The target was a DUF3572 family protein from Paracoccaceae.

Target sequence: MKNPGKPPVYGREAAETLGAQALEWLAGDPERLTGFLGASGLSPRELMTRASDPAILGAILDHLMTSDDLVMAFCDAMGLSYLAPQAARAVLPGGETWHWT

Starting nanobody (VHH), numbered sequentially along the chain: QVQLVESGGGLVQAGGSLRLSCAASGSTSNIVYMGWYRQAPGKQRELVAAILSNGYIDYADSVKGRFTLSRDNAKNTVYLQMNSLKPEDTAVYYCNVYKGKSYWGQGTQVTVSS

Predicted starting complex, target first:
């Protein structure tokens, strides 16, 4: 069994790196990449011109986290805690959009 | 790391054709997109054509109908067929591959004389 452990802590640069890794992972499967573009509303040109934009990297992590199967597949492939995408998302643009009670 | 080898540039008269190629090697799994940019003297580098890993291709408006991008997945190579060349197409053409970051070729000069 995986040890749940503490949530990982991400700096901005490490979070951008995780987002870039997520984009690469999506790109390795045409259906996954197409699914992201459809769900996000980004055009292919927008992705090509903004792939390194921290806001786009955040949107990629948001997309992974909309599906338990998707986020778990990504984290398993990368050897990451299942908490890693949300921790990285929090430090990218738009990551503090909610306050929970 | 990704290494890029470009070929196919040169001097051609207006109305002529050239074919550029760019082969990617090294860590080439999960490339997000491959394509070509160009930069004329005194101008900003601009996208010419690129293909996403899902097969979508984008062309600059100025080259639509004249340029065709194709990809050979087995060789990790993209080709840019440039037909009906105009003097305005004169530029250094750069191969570009995105995988985590952008990788750029050395550039190949295309010169179109009138």
């Amino acid at each position: 069994m995986k040890n749940p452990g503490k949530p990982p802590v991400y700096g901005r640069e490490a979070a951008e790196t995780l987002g870039a890794q997520a984009l690469e992972w999506l790109a390795g499967d045409p259906e996954r990449l197409t699914g992201f573009l459809g769900a996000s509303g980004l055009s292919p040109r927008e992705l090509m011109t903004r792939a390194s934009d921290p806001a786009i990297l955040g949107a990629i992590l948001d997309h992974l986290m909309t599906s338990d199967d998707l986020v778990m597949a990504f984290c398993d492939a990368m050897g990451l805690s299942y908490l890693a995408p949300q921790a990285a998302r929090a430090v990218l643009p738009g990551g503090e959009t909610w306050h929970w009670t | 790391q990704v290494q890029l080898v470009e070929s196919g540039g040169g001097l051609v008269q207006a109305g002529g054709s050239l074919r550029l190629s760019c082969a990617a090697s090294g860590s080439t799994s999960n490339i997000v997109y491959m394509g070509w940019y160009r930069q004329a003297p005194g101008k900003q580098r601009e996208l010419v054509a690129a293909i996403l890993s899902n097969g979508y291709i984008d062309y600059a408006d100025s080259v639509k109908g004249r340029f065709t991008l194709s990809r050979d997945n087995a060789k990790n190579t993209v080709y840019l067929q440039m037909n009906s060349l105009k003097p305005e197409d004169t530029a250094v053409y750069y191969c570009n591959v995105y995988k985590g970051k952008s990788y750029w070729g050395q550039g190949t000069q295309v010169t179109v004389s009138s």

All structures and binding effects described here, however plausible, were computed and not measured.

The first mutant of the starting nanobody was A50H/N54W, in CDR2. A50 lay against target M48, while N54 touched target P30 and L33 and hydrogen-bonded to T34. Predicted binding was far weaker, and the starting design remained the current lead. The mutant could not be placed reliably on the target. Both changes added bulky rings where small residues had fitted, so crowding was a plausible cause.

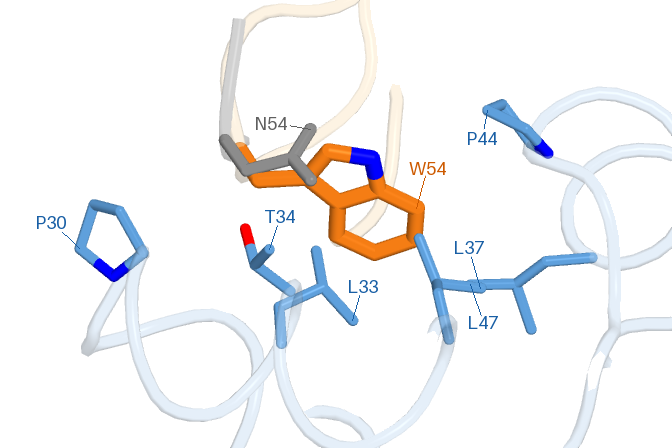
N54W overlaid on the starting pose near target P30, L33 and T34, with the old side chain gray, the new one orange and target residues blue. Only one of the repeated predictions is pictured each time, with dashes for its possible hydrogen bonds; the description keeps to bonds found in a majority of the models.

In S53A/G100L, the CDR2 serine had touched target A27 and hydrogen-bonded to its backbone, and the CDR3 glycine had made a backbone hydrogen bond to target E24. This mutant was a better predicted binder and became the current lead. A53 still touched A27, and L100 lay across target A20, Q21 and E24. Binder L52 also reached target L33, and K99 formed a salt bridge with E24. The added nonpolar contact and ion pair probably outweighed the loss of the original hydrogen bonds and of another between Y98 and target S52, although neither change was tested alone.

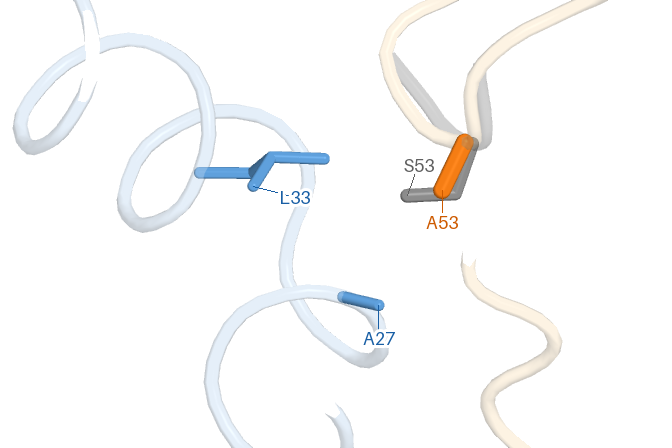
S53A beside target A27 and L33.

D58E/Y98E altered the CDR2 aspartate, which formed a salt bridge with target R45, and the CDR3 tyrosine, which rested on target A51 and hydrogen-bonded to its backbone. Predicted binding was weaker, and the lead was kept. E58 preserved the salt bridge and reached target M48, whereas E98 touched A51 without the hydrogen bond. A carboxylate may have been a poor substitute for a ring beside this nonpolar residue.

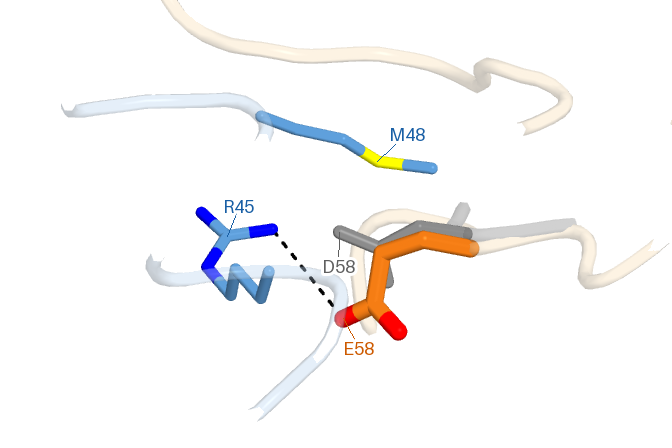
D58E with target R45 and M48.

N54H/D58T replaced the asparagine bonded to target T34 and the aspartate paired with target R45. The result was a much poorer predicted binder, which was set aside. H54 touched target P30, L33, L37 and P44 but made no bond to T34, and the uncharged T58 touched only M48. Binder L52 also lost target L33. Wider contact at position 54 apparently could not compensate for the missing polar interactions.

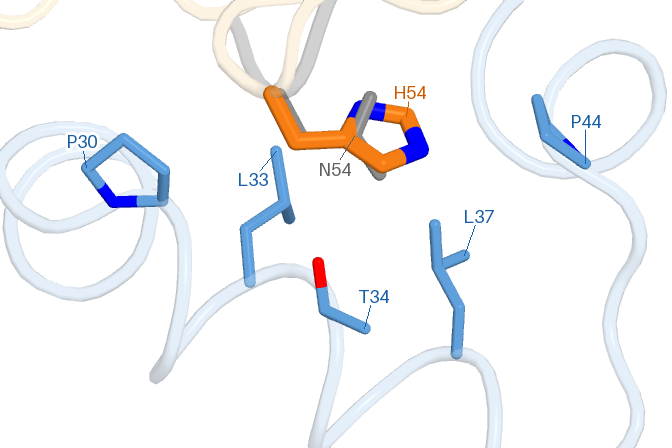
N54H among target P30, L33, T34, L37 and P44.

D58E/Y98N revisited the residues facing target R45 and A51. Predicted binding was essentially unchanged, so the lead stood. E58 again held the salt bridge and touched M48, N98 only grazed A51, and binder L52 lost target L33. Because this mutant differed from D58E/Y98E only at position 98, a neutral amide evidently suited that site better than an acid.

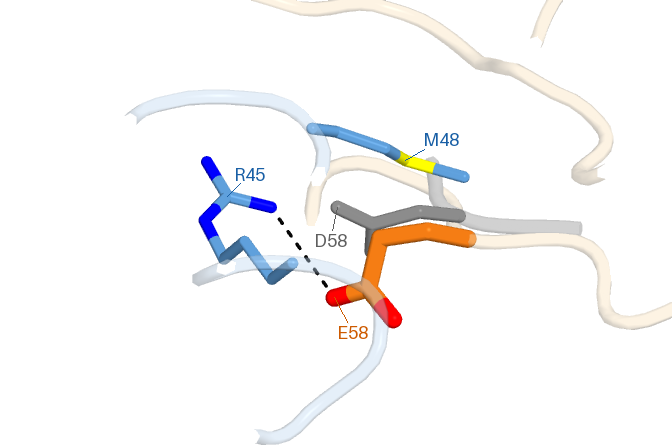
D58E next to target R45 and M48.

Y33F/Y98W changed two tyrosines. Y33, in CDR1, lay against target M48 and hydrogen-bonded to its backbone, and Y98 did the same with target A51. Predicted binding was stronger, and both changes were carried into the current lead. F33 lacked the hydroxyl but contacted both M48 and A51. W98 spanned target A20, L23 and A51 and hydrogen-bonded to S52. The pair probably covered this nonpolar patch more completely, with the large indole still offering a hydrogen-bond donor.

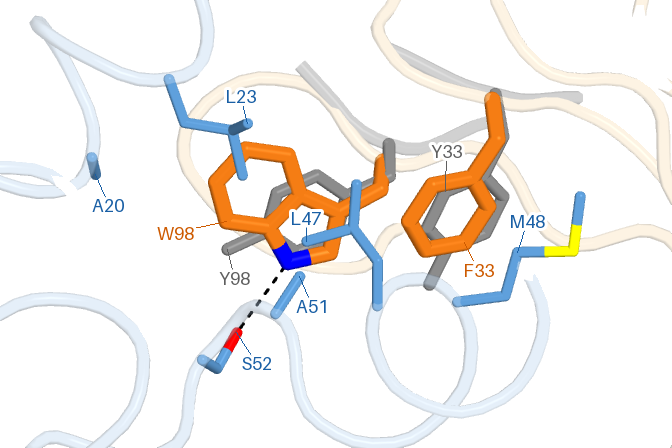
Y33F and Y98W with target A20, L23, L47, M48, A51 and S52.

In A53L/D58G, the alanine had touched target A27, and the aspartate had contacted target M48 as well as pairing with R45. Predicted binding became far weaker, and the mutant was dropped. L53 found no partner beyond A27, while G58 scarcely reached M48. Binder V32 gained target E24 and framework L47 gained target R45 and T49, but K99 lost its close fit against E24. Removal of the salt bridge was a likely cause, though the larger residue at 53 could also have contributed.

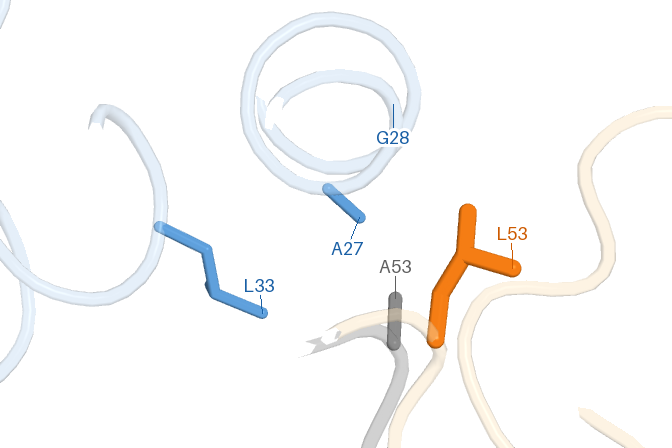
A53L near target A27, G28 and L33.

Y56N/K101R involved a CDR2 tyrosine lying against target P44 and a CDR3 lysine at the margin of target S52. The mutant was a better predicted binder and took over as the current lead. N56 still touched P44, and R101 remained only marginally in contact with S52. The contacts did not explain the gain or show which change produced it.

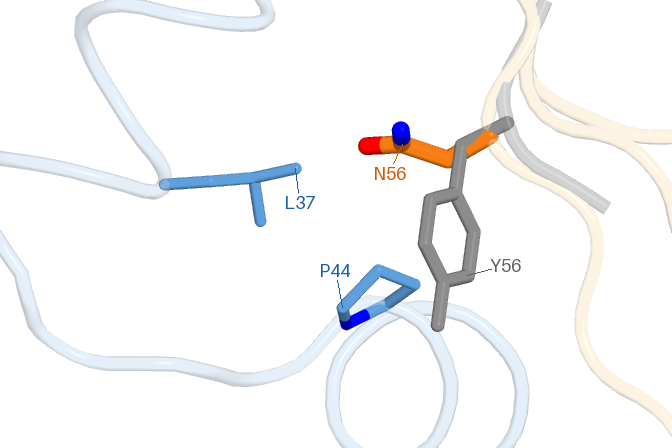
Y56N with target L37 and P44.

F33L/A50L changed two residues adjoining target M48, of which F33 also touched target A51. Predicted binding was much weaker, leaving the lead in place. Both leucines contacted M48, but position 33 no longer reached A51. As with A50H, a larger side chain at 50 may have crowded the methionine.

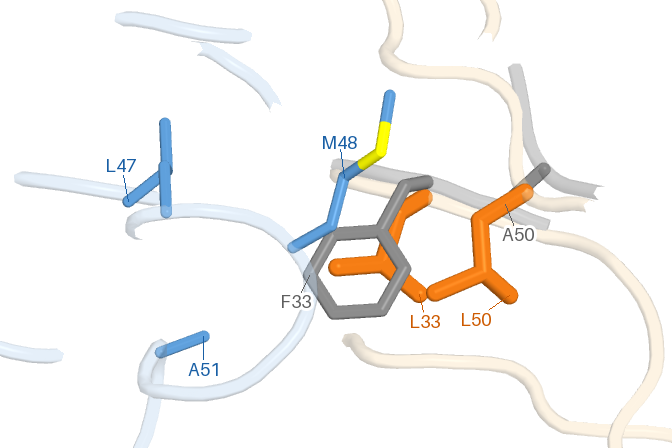
F33L and A50L with target L47, M48 and A51.

I51V/D58R combined a change at a CDR2 isoleucine that only brushed target M48 with one at the aspartate paired with target R45. This was a far poorer predicted binder and was discarded. No dependable binding pose emerged. Shortening a peripheral isoleucine seemed the milder change, whereas an arginine at 58 would be expected to replace attraction to R45 with repulsion.

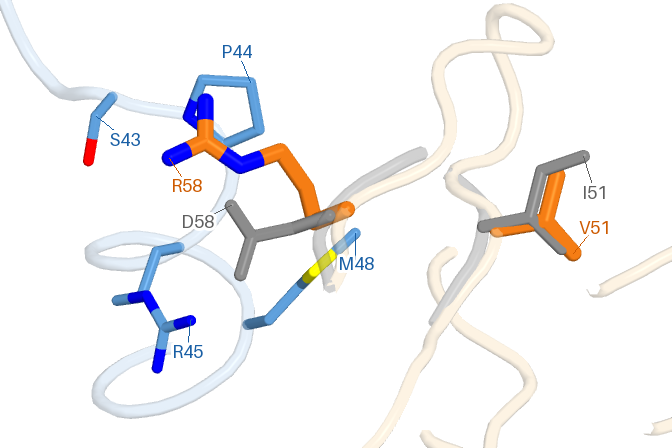
I51V and D58R overlaid on the lead's pose near target S43, P44, R45 and M48.

In F33I/Y59L, the phenylalanine had contacted target M48 and A51, and the CDR2 tyrosine had hydrogen-bonded through its backbone to target R45. Predicted binding stayed about level, and the lead was retained. I33 touched only M48, L59 made no consistent contact, and binder L47 picked up target T49. The ring at 33 and the bond from 59 thus appeared dispensable, unless the new framework contact offset their loss.

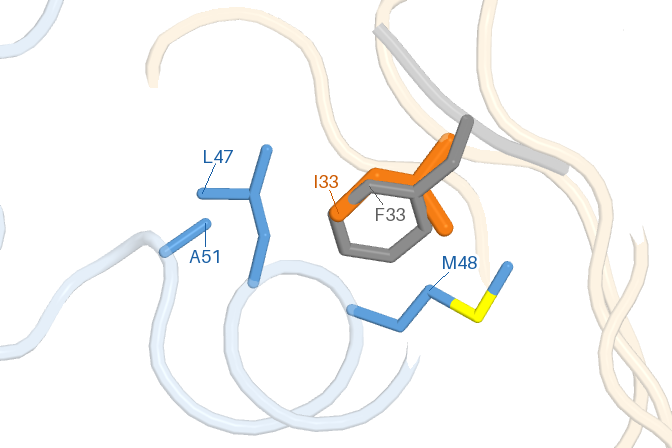
F33I with target L47, M48 and A51.

L52T/W98Q replaced the CDR2 leucine seated against target P44, L47 and M48, and the tryptophan that covered target A20, L23 and A51 and bonded to S52. Predicted binding was weaker, and neither change was kept. T52 only skimmed target L33, P44 and M48, Q98 retained just A51, and binder K99 and L100 fitted less closely against target E24. Binder Y37 gained a hydrogen bond to the target M48 backbone, and D61 a salt bridge with R45. These apparently did not make up for the lost hydrophobic contact.

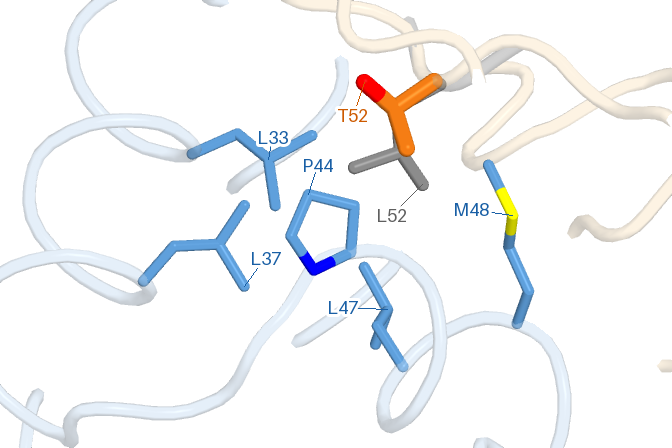
L52T among target L33, L37, P44, L47 and M48.

F33M/R101L altered the ring on target M48 and A51 and the arginine bordering target S52. It was a much poorer predicted binder than the lead, which was kept. M33 touched only M48, L101 had no stable partner, and binder L47 gained target T49. The contacts did not account for the size of the loss, since F33I/Y59L had shown a similar pattern without penalty. Methionine's flexibility or the loss of a positive charge near an acidic target may have mattered.

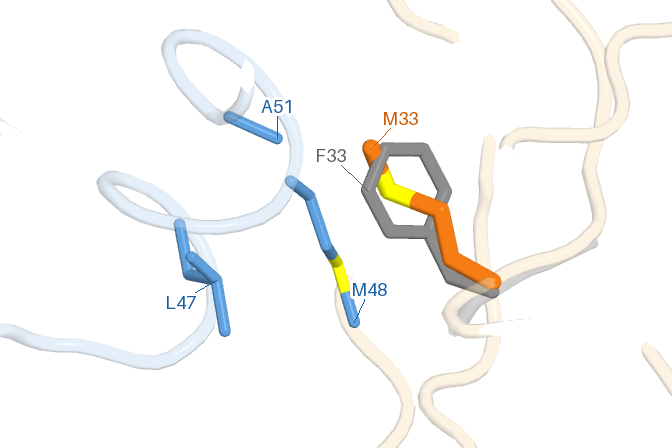
F33M beside target L47, M48 and A51.

L100I/R101K made conservative changes to the leucine on target A20, Q21 and E24 and the arginine near target S52. There was little difference in predicted binding, and the lead did not change. I100 kept A20 and E24 but lost Q21, K101 had no persistent contact, and binder D61 formed a salt bridge with target R45. Preserving hydrophobicity at 100 and charge at 101 was seemingly sufficient.

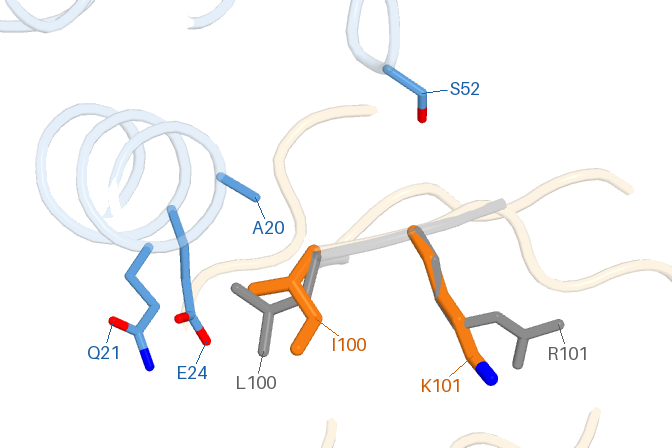
L100I and R101K with target A20, Q21, E24 and S52.

In N30S/A50I, the CDR1 asparagine had touched target E24 and G28, and the alanine had adjoined target M48. Predicted binding was far weaker, so the mutant was not pursued. S30 kept only E24, and although I50 touched M48, binder D58 no longer did. This again suggested limited room at position 50, but a contribution from N30S could not be excluded.

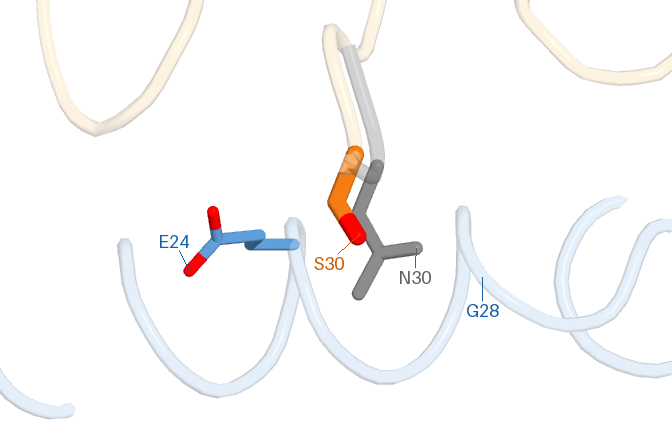
N30S with target E24 and G28.

L52S/N54M changed the leucine on target P44, L47 and M48 and the asparagine that touched target P30 and L33 and bonded to T34. The mutant was a far poorer predicted binder and was rejected. Its position on the target was left uncertain. Serine offered little nonpolar surface and methionine could not reproduce the amide's hydrogen bonding, so two neighboring anchors were probably lost together.

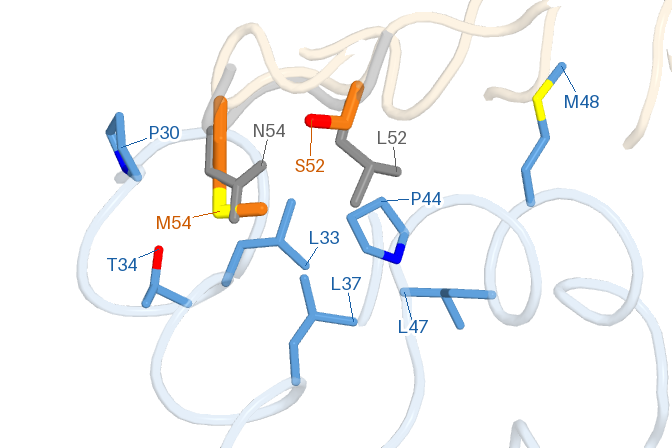
L52S and N54M overlaid on the lead's pose near target P30, L33, T34, P44, L47 and M48.

F33I/N54H replaced the phenylalanine on target M48 and A51 and the asparagine bonded to target T34. Predicted binding was much weaker, and the lead was retained. I33 touched only M48, while H54 touched target P30 and hydrogen-bonded to the A27 backbone instead of T34. Binder V32 shifted from target L23 to E24, and A53 lost target A27. Since F33I had been tolerated alongside Y59L, the histidine was the likelier cause, perhaps by displacing the neighboring loops.

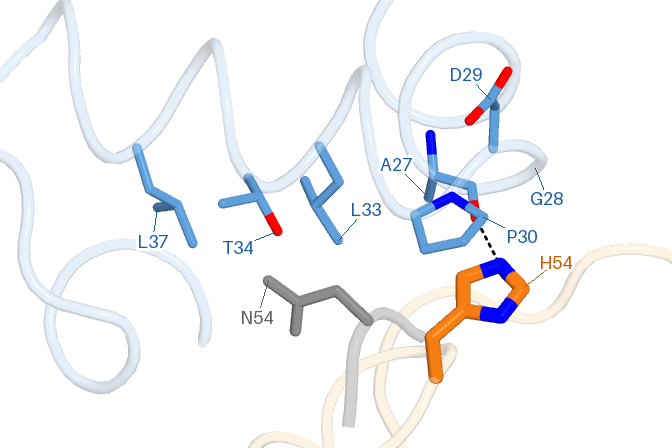
N54H near target A27, P30, L33 and T34.

The best design overall carried Y33F/S53A/Y56N/Y98W/G100L/K101R. It was a far better predicted binder than the starting nanobody, and its interface was modelled with confidence.

Final sequence: QVQLVESGGGLVQAGGSLRLSCAASGSTSNIVFMGWYRQAPGKQRELVAAILANGNIDYADSVKGRFTLSRDNAKNTVYLQMNSLKPEDTAVYYCNVWKLRSYWGQGTQVTVSS

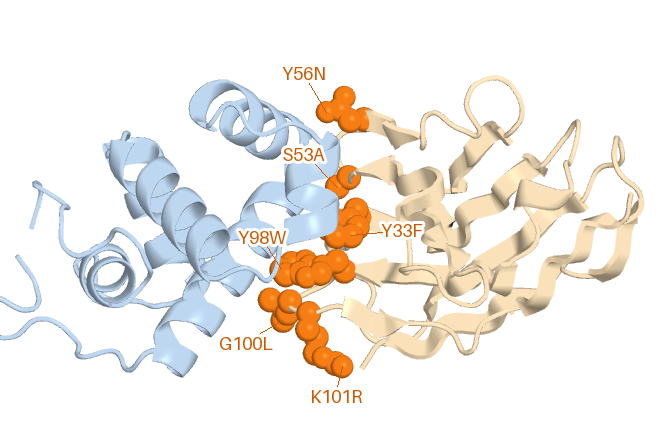
The final complex, with the target pale blue, the binder pale orange and side chains that differ from the start as orange spheres.

Taken together, the predictions favored hydrophobic coverage of this largely helical surface, supported by specific polar contacts. The preferred binder residues were tryptophan at 98 over target A20, L23 and A51, leucine or isoleucine at 100 against A20 and E24, leucine at 52 against P44, L47 and M48, and phenylalanine or isoleucine at 33 against M48. Alanine suited positions 50 and 53, facing target M48 and A27. The favored polar partners were asparagine at 54 for target T34, aspartate or glutamate at 58 for R45, and K99 for E24, with a basic residue at 101 possibly helping.

The predictions argued against enlarging position 50, replacing N54, removing or reversing the charge at 58, putting a small polar residue at 52 and placing an acid at 98. Because every mutant carried paired changes, these preferences were inferred mainly from patterns across mutants.